# Fitting a nanobody to a partly nonpolar, partly acidic site

This site on a lumazine-binding protein from Alphaproteobacteria mixes alanine, methionine and aromatic side chains with aspartate and glutamate. A binder must cover the nonpolar surface without stripping water from charged groups and leaving them unpaired. All structures and binding outcomes here are predicted by computation, and none is measured.

Target sequence: MTTSEHIAALTALVETYVMAMTRGDRPALERIFFGKASEVGHYEGELLWNSRDAFIAMCEDAADAETDPFWAISSVSVQGDIAMLHVENDWAGMRFDDFLTVLLHEGSWRIVSKVYRIR

Starting nanobody: EVQLVESGGGLVQPGRSLTLSCAASGFISPLSIPGWYRQAPGKQRELVAAIVFGKTKYIDSVRGRFTISRDNAKNSIYLQMNSLRPEDTALYYCAREKIDYDRGTSEIYWGQGTQVTVSS

Predicted structure:
């Protein structure tokens, strides 16, 4: 797969990620995050360290069927079957910077970790 | 330990307004859900309004009349109650629901309550 094809697939992953996170779409989030993935950051000044399933449960509680969330990819670094993404996005009325680490596994890019900050 | 103290209750005529305040002391998790509950005599305590991840939620009977708000600098939440009706008469409680998403459990911290009485 060429670098261009990887960039397209990673862009699609980010779109899925932002939309699934906003809609509380558990099936989609389970598909794009590894089961052992973590979500870590300072949420309004407090360290939060969530398992994938805790993160998904939080998204379900915050689910929003109507908002069209802002998102943009600020940088992508691809090296073979690994990548790092800096994604800016709106969630729950706040602007986030997300650093996503991802791995190509069985033909699909999947998120290994999310580290974030709130602007 | 979190302590929640409500104020602003009282006796008012139908159609009037009141503002309830709730000040919190101690540490409050940013994932805690602030809310107002009420309990009328002989009835179960019921949720009235909450702020869930920045979104305000209301029971139908108060929607459009009550407004919940938050002031993080004062560690306080408020309930603006407009167009009060006799059926709004209740003991009003401030609450913070702390959710442990990993365990799938929650704990609610309650204030002492402030009485709102709406009558002629």
């Amino acid at each position: 797969m060429t670098t261009s094809e990887h960039i397209a697939a990673l862009t699609a992953l980010v779109e899925t990620y932002v939309m699934a996170m906003t809609r509380g779409d558990r099936p989609a989030l389970e598909r794009i995050f590894f089961g052992k993935a973590s979500e870590v950051g300072h949420y309004e000044g407090e360290l939060l360290w969530n398992s994938r399933d805790a993160f998904i449960a939080m998204c379900e509680d915050a689910a929003d069927a109507e908002t069209d969330p802002f998102w943009a990819i600020s940088s992508v670094s691809v090296q073979g079957d690994i990548a790092m993404l800096h994604v800016e996005n709106d969630w729950a009325g706040m602007r986030f910077d997300d650093f996503l680490t991802v791995l190509l596994h069985e033909g699909s890019w999947r998120i290994v970790s999310k580290v974030y900050r709130i602007r | 330990e979190v302590q929640l103290v409500e104020s602003g209750g009282g006796l008012v005529q139908p159609g009037r307004s009141l503002t309830l305040s709730c000040a919190a002391s101690g540490f409050i998790s940013p994932l805690s859900i602030p809310g107002w509950y009420r309990q009328a005599p002989g009835k179960q305590r019921e949720l009235v309004a909450a702020i869930v991840f920045g979104k305000t939620k209301y029971i139908d009977s108060v929607r459009g009349r009550f407004t919940i708000s938050r002031d993080n600098a004062k560690n306080s939440i408020y309930l603006q109650m407009n167009s009060l009706r006799p059926e709004d008469t209740a003991l009003y409680y401030c609450a913070r629901e702390k959710i442990d998403y990993d365990r799938g459990t929650s704990e609610i911290y309650w204030g002492q309550g402030t009485q709102v009485t709406v009558s002629s």

Numbering runs sequentially along each chain rather than by an antibody scheme. Every change is made in the nanobody, on the best design so far.

## Round 1: Y101->M

In the nanobody's CDR3 loop, Y101 lies against the target's helical residues A54, A57, M58 and D61 and hydrogen bonds to D61. With methionine, the design scores far below the start. It has no reliable modelled pose, so losing the ring and its hydroxyl is only a plausible explanation.

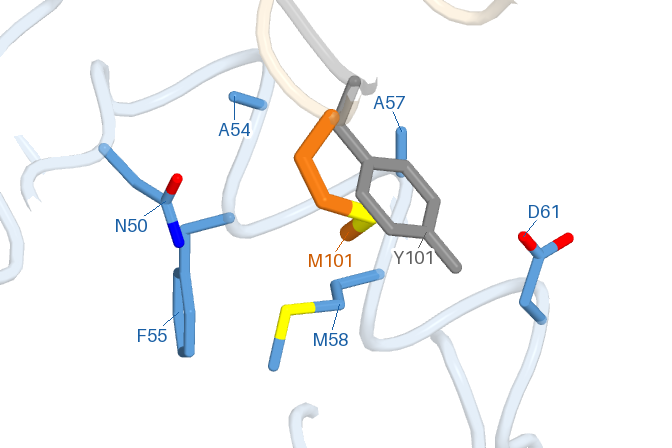
Y101->M laid onto the earlier pose near target A54, A57, M58 and D61, with the old side chain gray, the new one orange and target residues blue. The close-ups each come from a single predicted structure, whose polar contacts are dashed; only those that persist from model to model count as bonds in the text.

## Round 2: F53->H and D102->V

F53 in CDR2 touches target M58, D61, A62 and W91, while D102 in CDR3 hydrogen bonds to target S51. The variant is predicted to bind more weakly, and its placement is uncertain. Histidine is more polar than phenylalanine and valine's side chain cannot hydrogen bond, so either could be responsible.

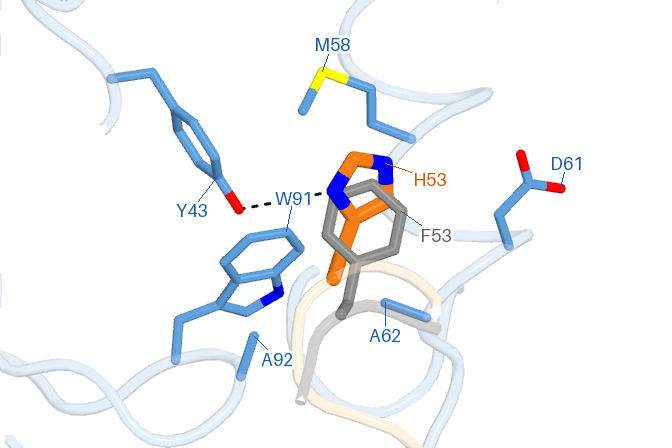
F53->H near target M58, D61, A62 and W91.

## Round 3: F53->V and I99->L

F53 has the same neighbours, and I99 in CDR3 only grazes target D61. This pair scores below the start. No dependable pose emerges; valine may be too small to replace the ring, though its effect is not isolated.

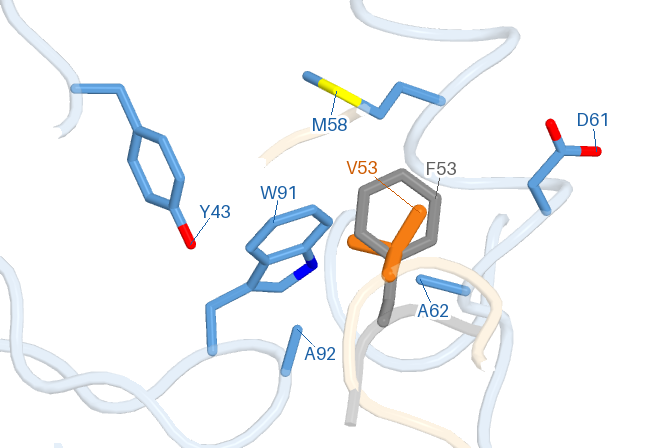
F53->V near target M58, D61, A62 and W91.

## Round 4: D102->E

D102 meets the target through its hydrogen bond to S51. Glutamate is predicted to bind more tightly, giving a new best design so far. E102 keeps that bond, adds one to the S51 backbone and rests against target A54, while binder F53 gains contact with target A92. The extra methylene probably lets the same charge reach a better position.

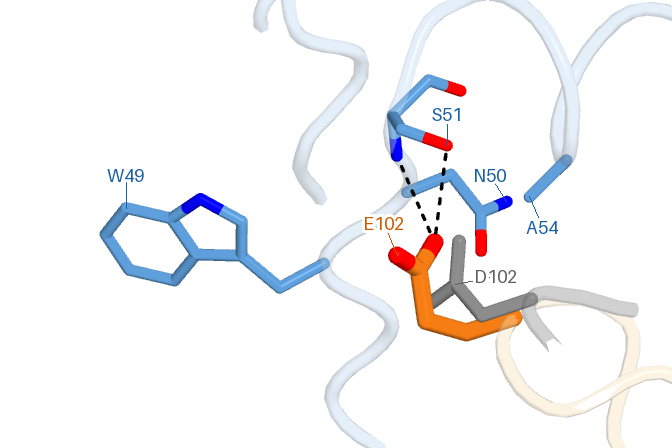
D102->E beside target W49, N50, S51 and A54.

## Round 5: Y101->K

Lysine replaces the tyrosine that covers the target helix and bonds to its D61. The result scores far below the best design so far and cannot be placed with confidence. Lysine could in principle pair with aspartate, but a flexible chain seems a poor substitute for this ring.

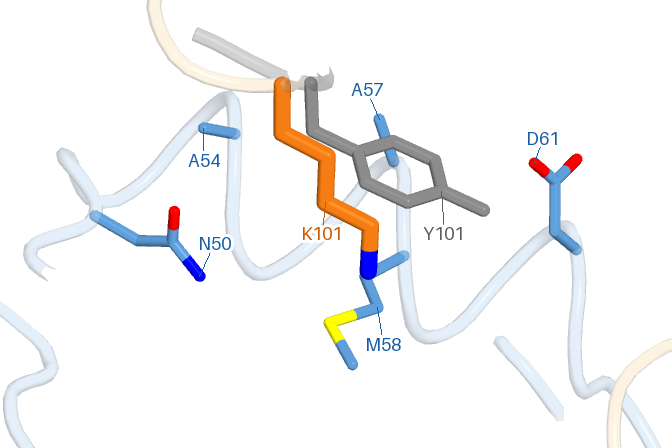
Y101->K laid onto the earlier pose near target A54, A57, M58 and D61.

## Round 6: P30->F and Y101->M

P30 in CDR1 now touches target E44, and Y101 still lies along the helix. Predicted binding is far weaker, with no trustworthy pose. Y101->M was very costly alone, so this says little about phenylalanine at position 30.

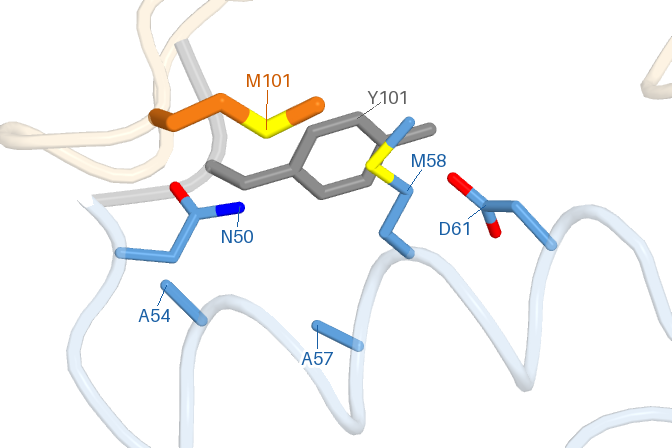
Y101->M laid onto the earlier pose beside target A54, A57, M58 and D61.

## Round 7: P30->A

P30, against target E44, now changes alone. Alanine scores above proline and is carried forward. A30 touches target Y43 and makes a backbone hydrogen bond to target E46, although binder K98 loses its salt bridge to E46. Removing proline frees a backbone NH and relaxes the loop's geometry, which may explain the gain.

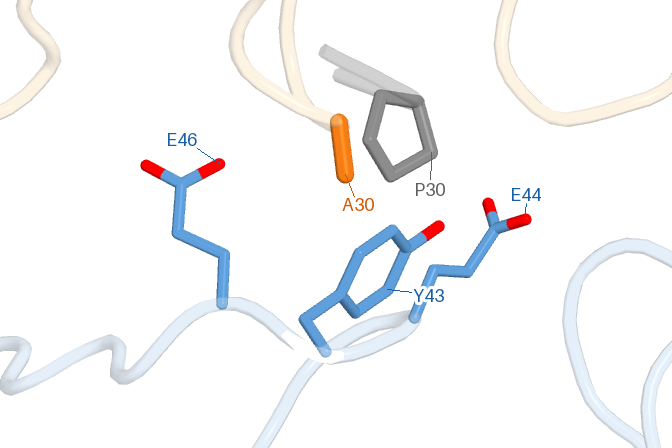
P30->A beside target Y43, E44 and E46.

## Round 8: R103->K

R103 in CDR3 makes no lasting contact with the target. The variant scores about level with the best design so far, and arginine stays. Lysine finds no steady partner either, so the swap presumably leaves the interface undisturbed.

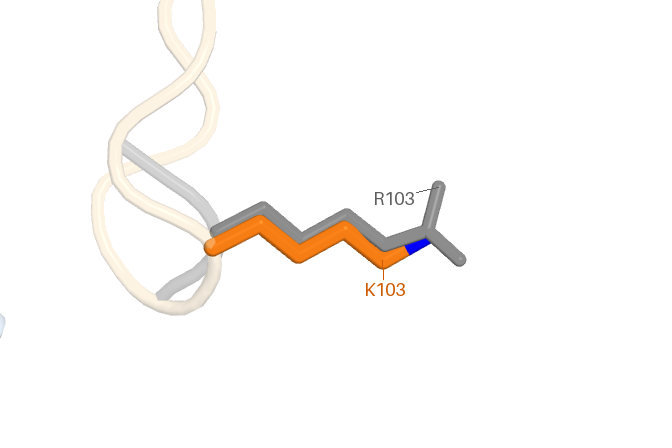
R103->K, with no target residue close enough to draw.

## Round 9: S29->T and L31->K

In CDR1, S29 hydrogen bonds to target E46, and L31 sits against target Y43, L48 and M58. The pair is predicted to bind more weakly and is dropped. T29 touches E46 without the bond, while K31 forms a salt bridge with E46 and keeps L48 but leaves Y43 and M58. The new charge pair apparently fails to repay these losses.

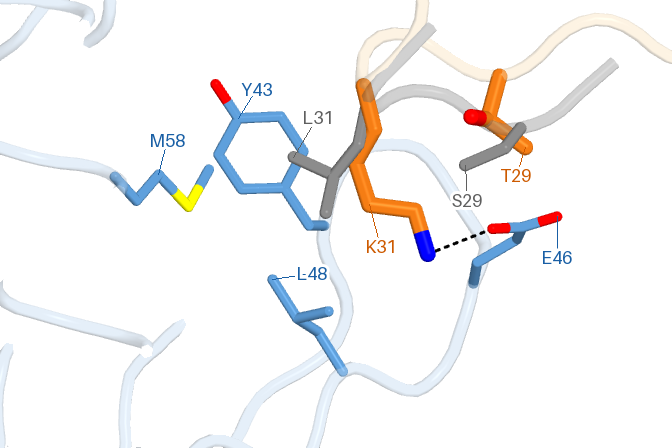
S29->T and L31->K near target Y43, E46, L48 and M58.

## Round 10: F53->W

F53 now nestles among target Y43, M58, D61, A62 and W91. Tryptophan scores below phenylalanine, which stays. W53 keeps these neighbours except D61, which binder V52 and K57 pick up, but binder A30 loses target Y43 and binder L31 loses target M58. The larger ring may nudge CDR1 out of place.

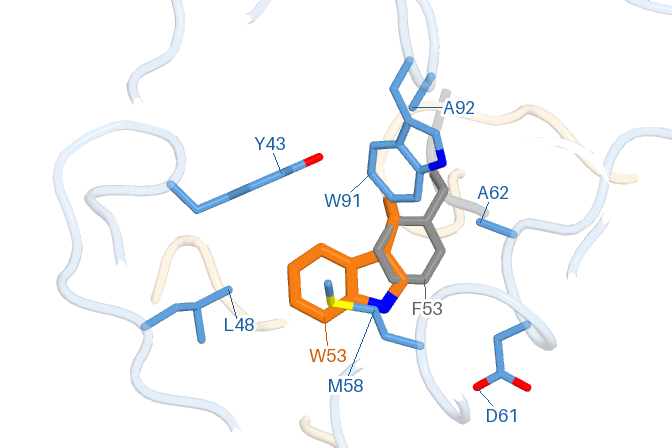
F53->W among target Y43, M58, D61, A62 and W91.

## Round 11: G54->R and K55->I

In CDR2, G54 has no stable target contact, and K55 only brushes target A63 and D64. Together the changes give tighter predicted binding, and both are kept.

R54 forms a salt bridge with target E44, lies on G93 and M94, and bonds backbone to backbone with A92. I55 covers target A62 and A92. Binder V52 gains target D61 and A62, and F53 trades D61 for M94, while binder S29 loses its bond to E46 and L31 its contact with M58. A closer fit of CDR2 probably outweighs the losses, but neither change can be credited alone.

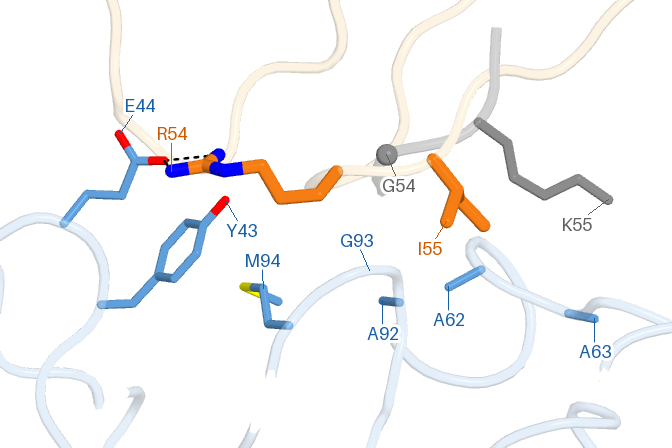
G54->R and K55->I near target E44, A62, A92, G93 and M94.

## Round 12: A30->L and I99->K

A30 now touches target Y43 and E44, while I99 scarcely reaches target D61. This variant scores above the best design so far and replaces it. L30 spans target Y43, E44 and E46, and K99 forms a salt bridge with D61, though binder L31 loses target L48. The benefit could come from broader packing, the charge pair or both.

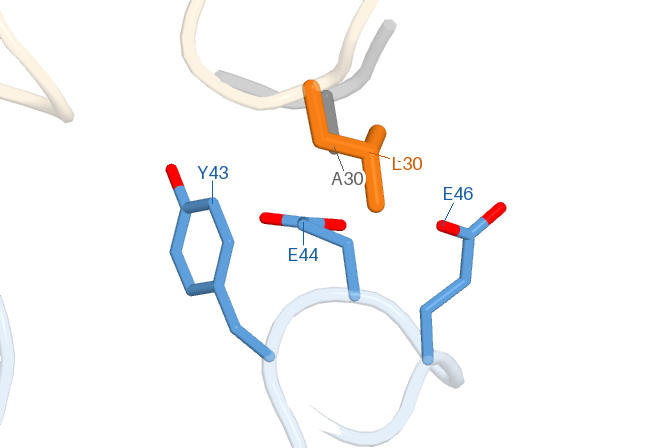
A30->L beside target Y43, E44 and E46.

## Round 13: V52->N

V52 in CDR2 rests on target D61 and A62. With asparagine the nanobody is predicted to bind far more weakly, so valine remains. N52 hardly reaches either residue, binder F53 and K57 lose target A62, and L31 loses target Y43, although binder N72 gains a hydrogen bond to target E44. A polar amide seems to unsettle the close packing that valine supports.

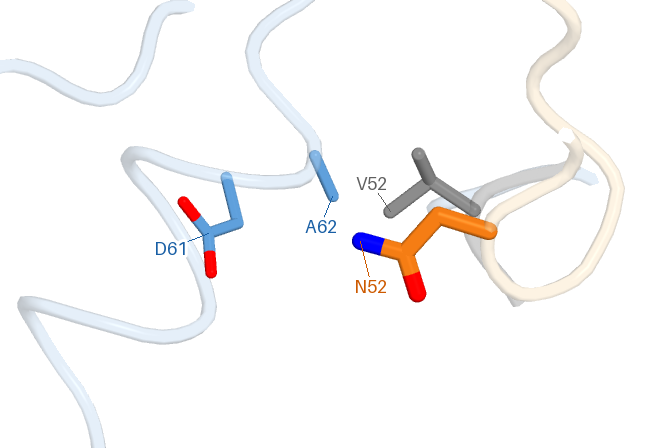
V52->N beside target D61 and A62.

## Round 14: Y101->F

Y101 lies along the target helix and hydrogen bonds to D61, and this change removes only its hydroxyl. The variant scores far below the best design so far and is set aside. F101 still touches target A54, A57, M58 and D61, and binder K99 gains packing against D61, but the hydrogen bond is gone. That bond is therefore likely to be a major part of tyrosine's value.

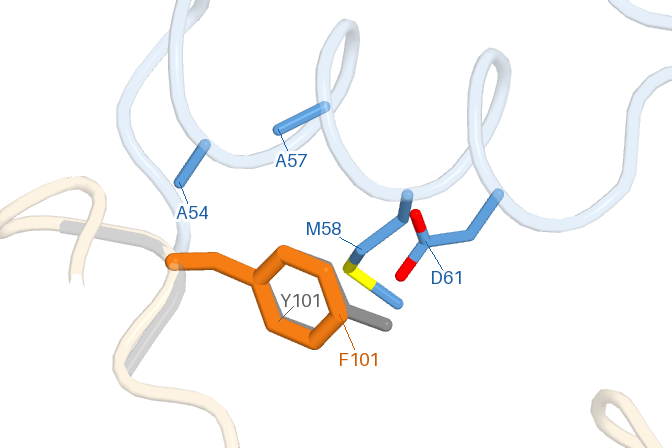
Y101->F against target A54, A57, M58 and D61.

## Round 15: I33->R and E102->I

I33 in CDR1 touches target D61, while E102 bonds to target S51 and rests on A54. Predicted binding weakens, and neither change is kept. R33 forms a salt bridge with D61, but I102 merely skims target W49, N50 and A54. Among other shifts, binder F27 and L30 make new contacts with target E44 as R54 loses its salt bridge there. The lost S51 bonds are a plausible cause, though the bulky arginine may contribute.

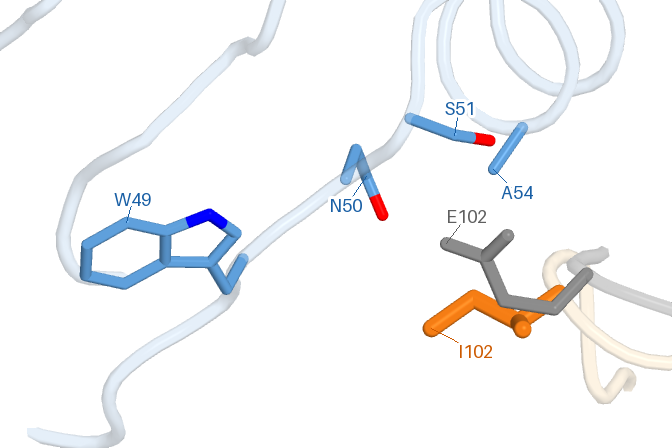
E102->I near target W49, N50, S51 and A54.

## Round 16: Y101->K

Y101 retains its helix contacts and bond to target D61, now in a design altered in every CDR. Lysine scores far below tyrosine, which stays. K101 only grazes target N50 and A54 and forms no salt bridge with D61, while binder L31, F53 and E102 also lose contacts. Tyrosine may thus help seat the wider interface.

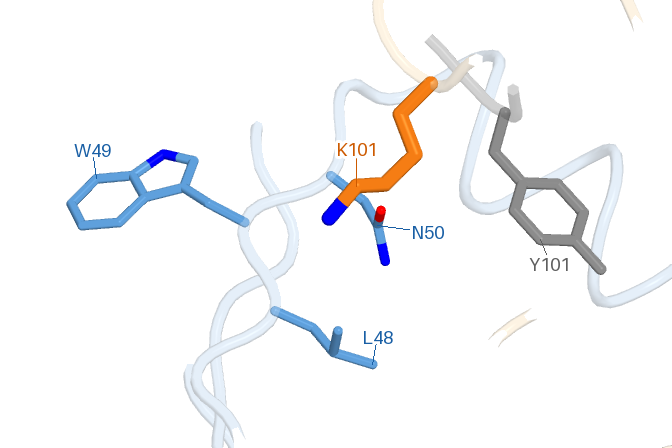
Y101->K near target L48, W49 and N50, with the old binder laid onto the new pose.

## What this target wants from a binder

The best design overall comes from round 12. It carries P30->L (by way of alanine), G54->R, K55->I, I99->K and D102->E, scores far above the start, and has a confidently modelled interface.

Final nanobody: EVQLVESGGGLVQPGRSLTLSCAASGFISLLSIPGWYRQAPGKQRELVAAIVFRITKYIDSVRGRFTISRDNAKNSIYLQMNSLRPEDTALYYCAREKKDYERGTSEIYWGQGTQVTVSS

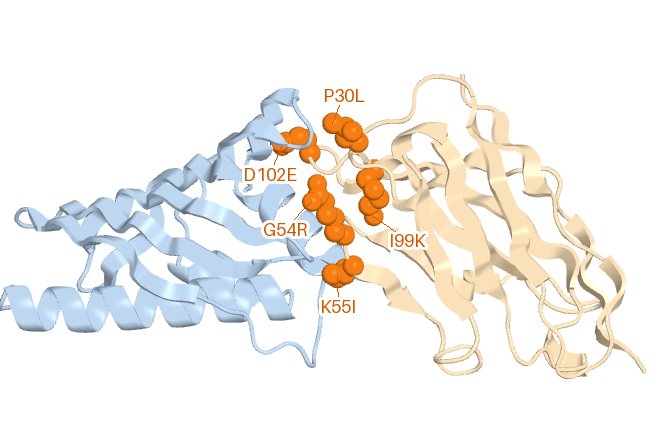
The final complex, with the target pale blue, the binder pale orange and side chains that differ from the start as orange spheres.

The predictions favor a core of tyrosine at binder position 101, covering the target helix and bonding to D61; nonpolar valine at 52; and phenylalanine at 53, among target Y43, M58 and W91. Around it, they favor glutamate at 102 to reach target S51 and nonpolar side chains at 30, 31 and 55. Positive residues at 54 and 99 pair with target E44 and D61, although the evidence for 31, 54, 55 and 99 comes only from paired changes.

They disfavor losing the hydroxyl or ring at 101, an amide at 52 and a larger ring at 53. Nor do they reward positive charge everywhere: the variants with K31 or R33 form new salt bridges yet score lower. Added charge fares best where the old residue contributes little and the core packing survives.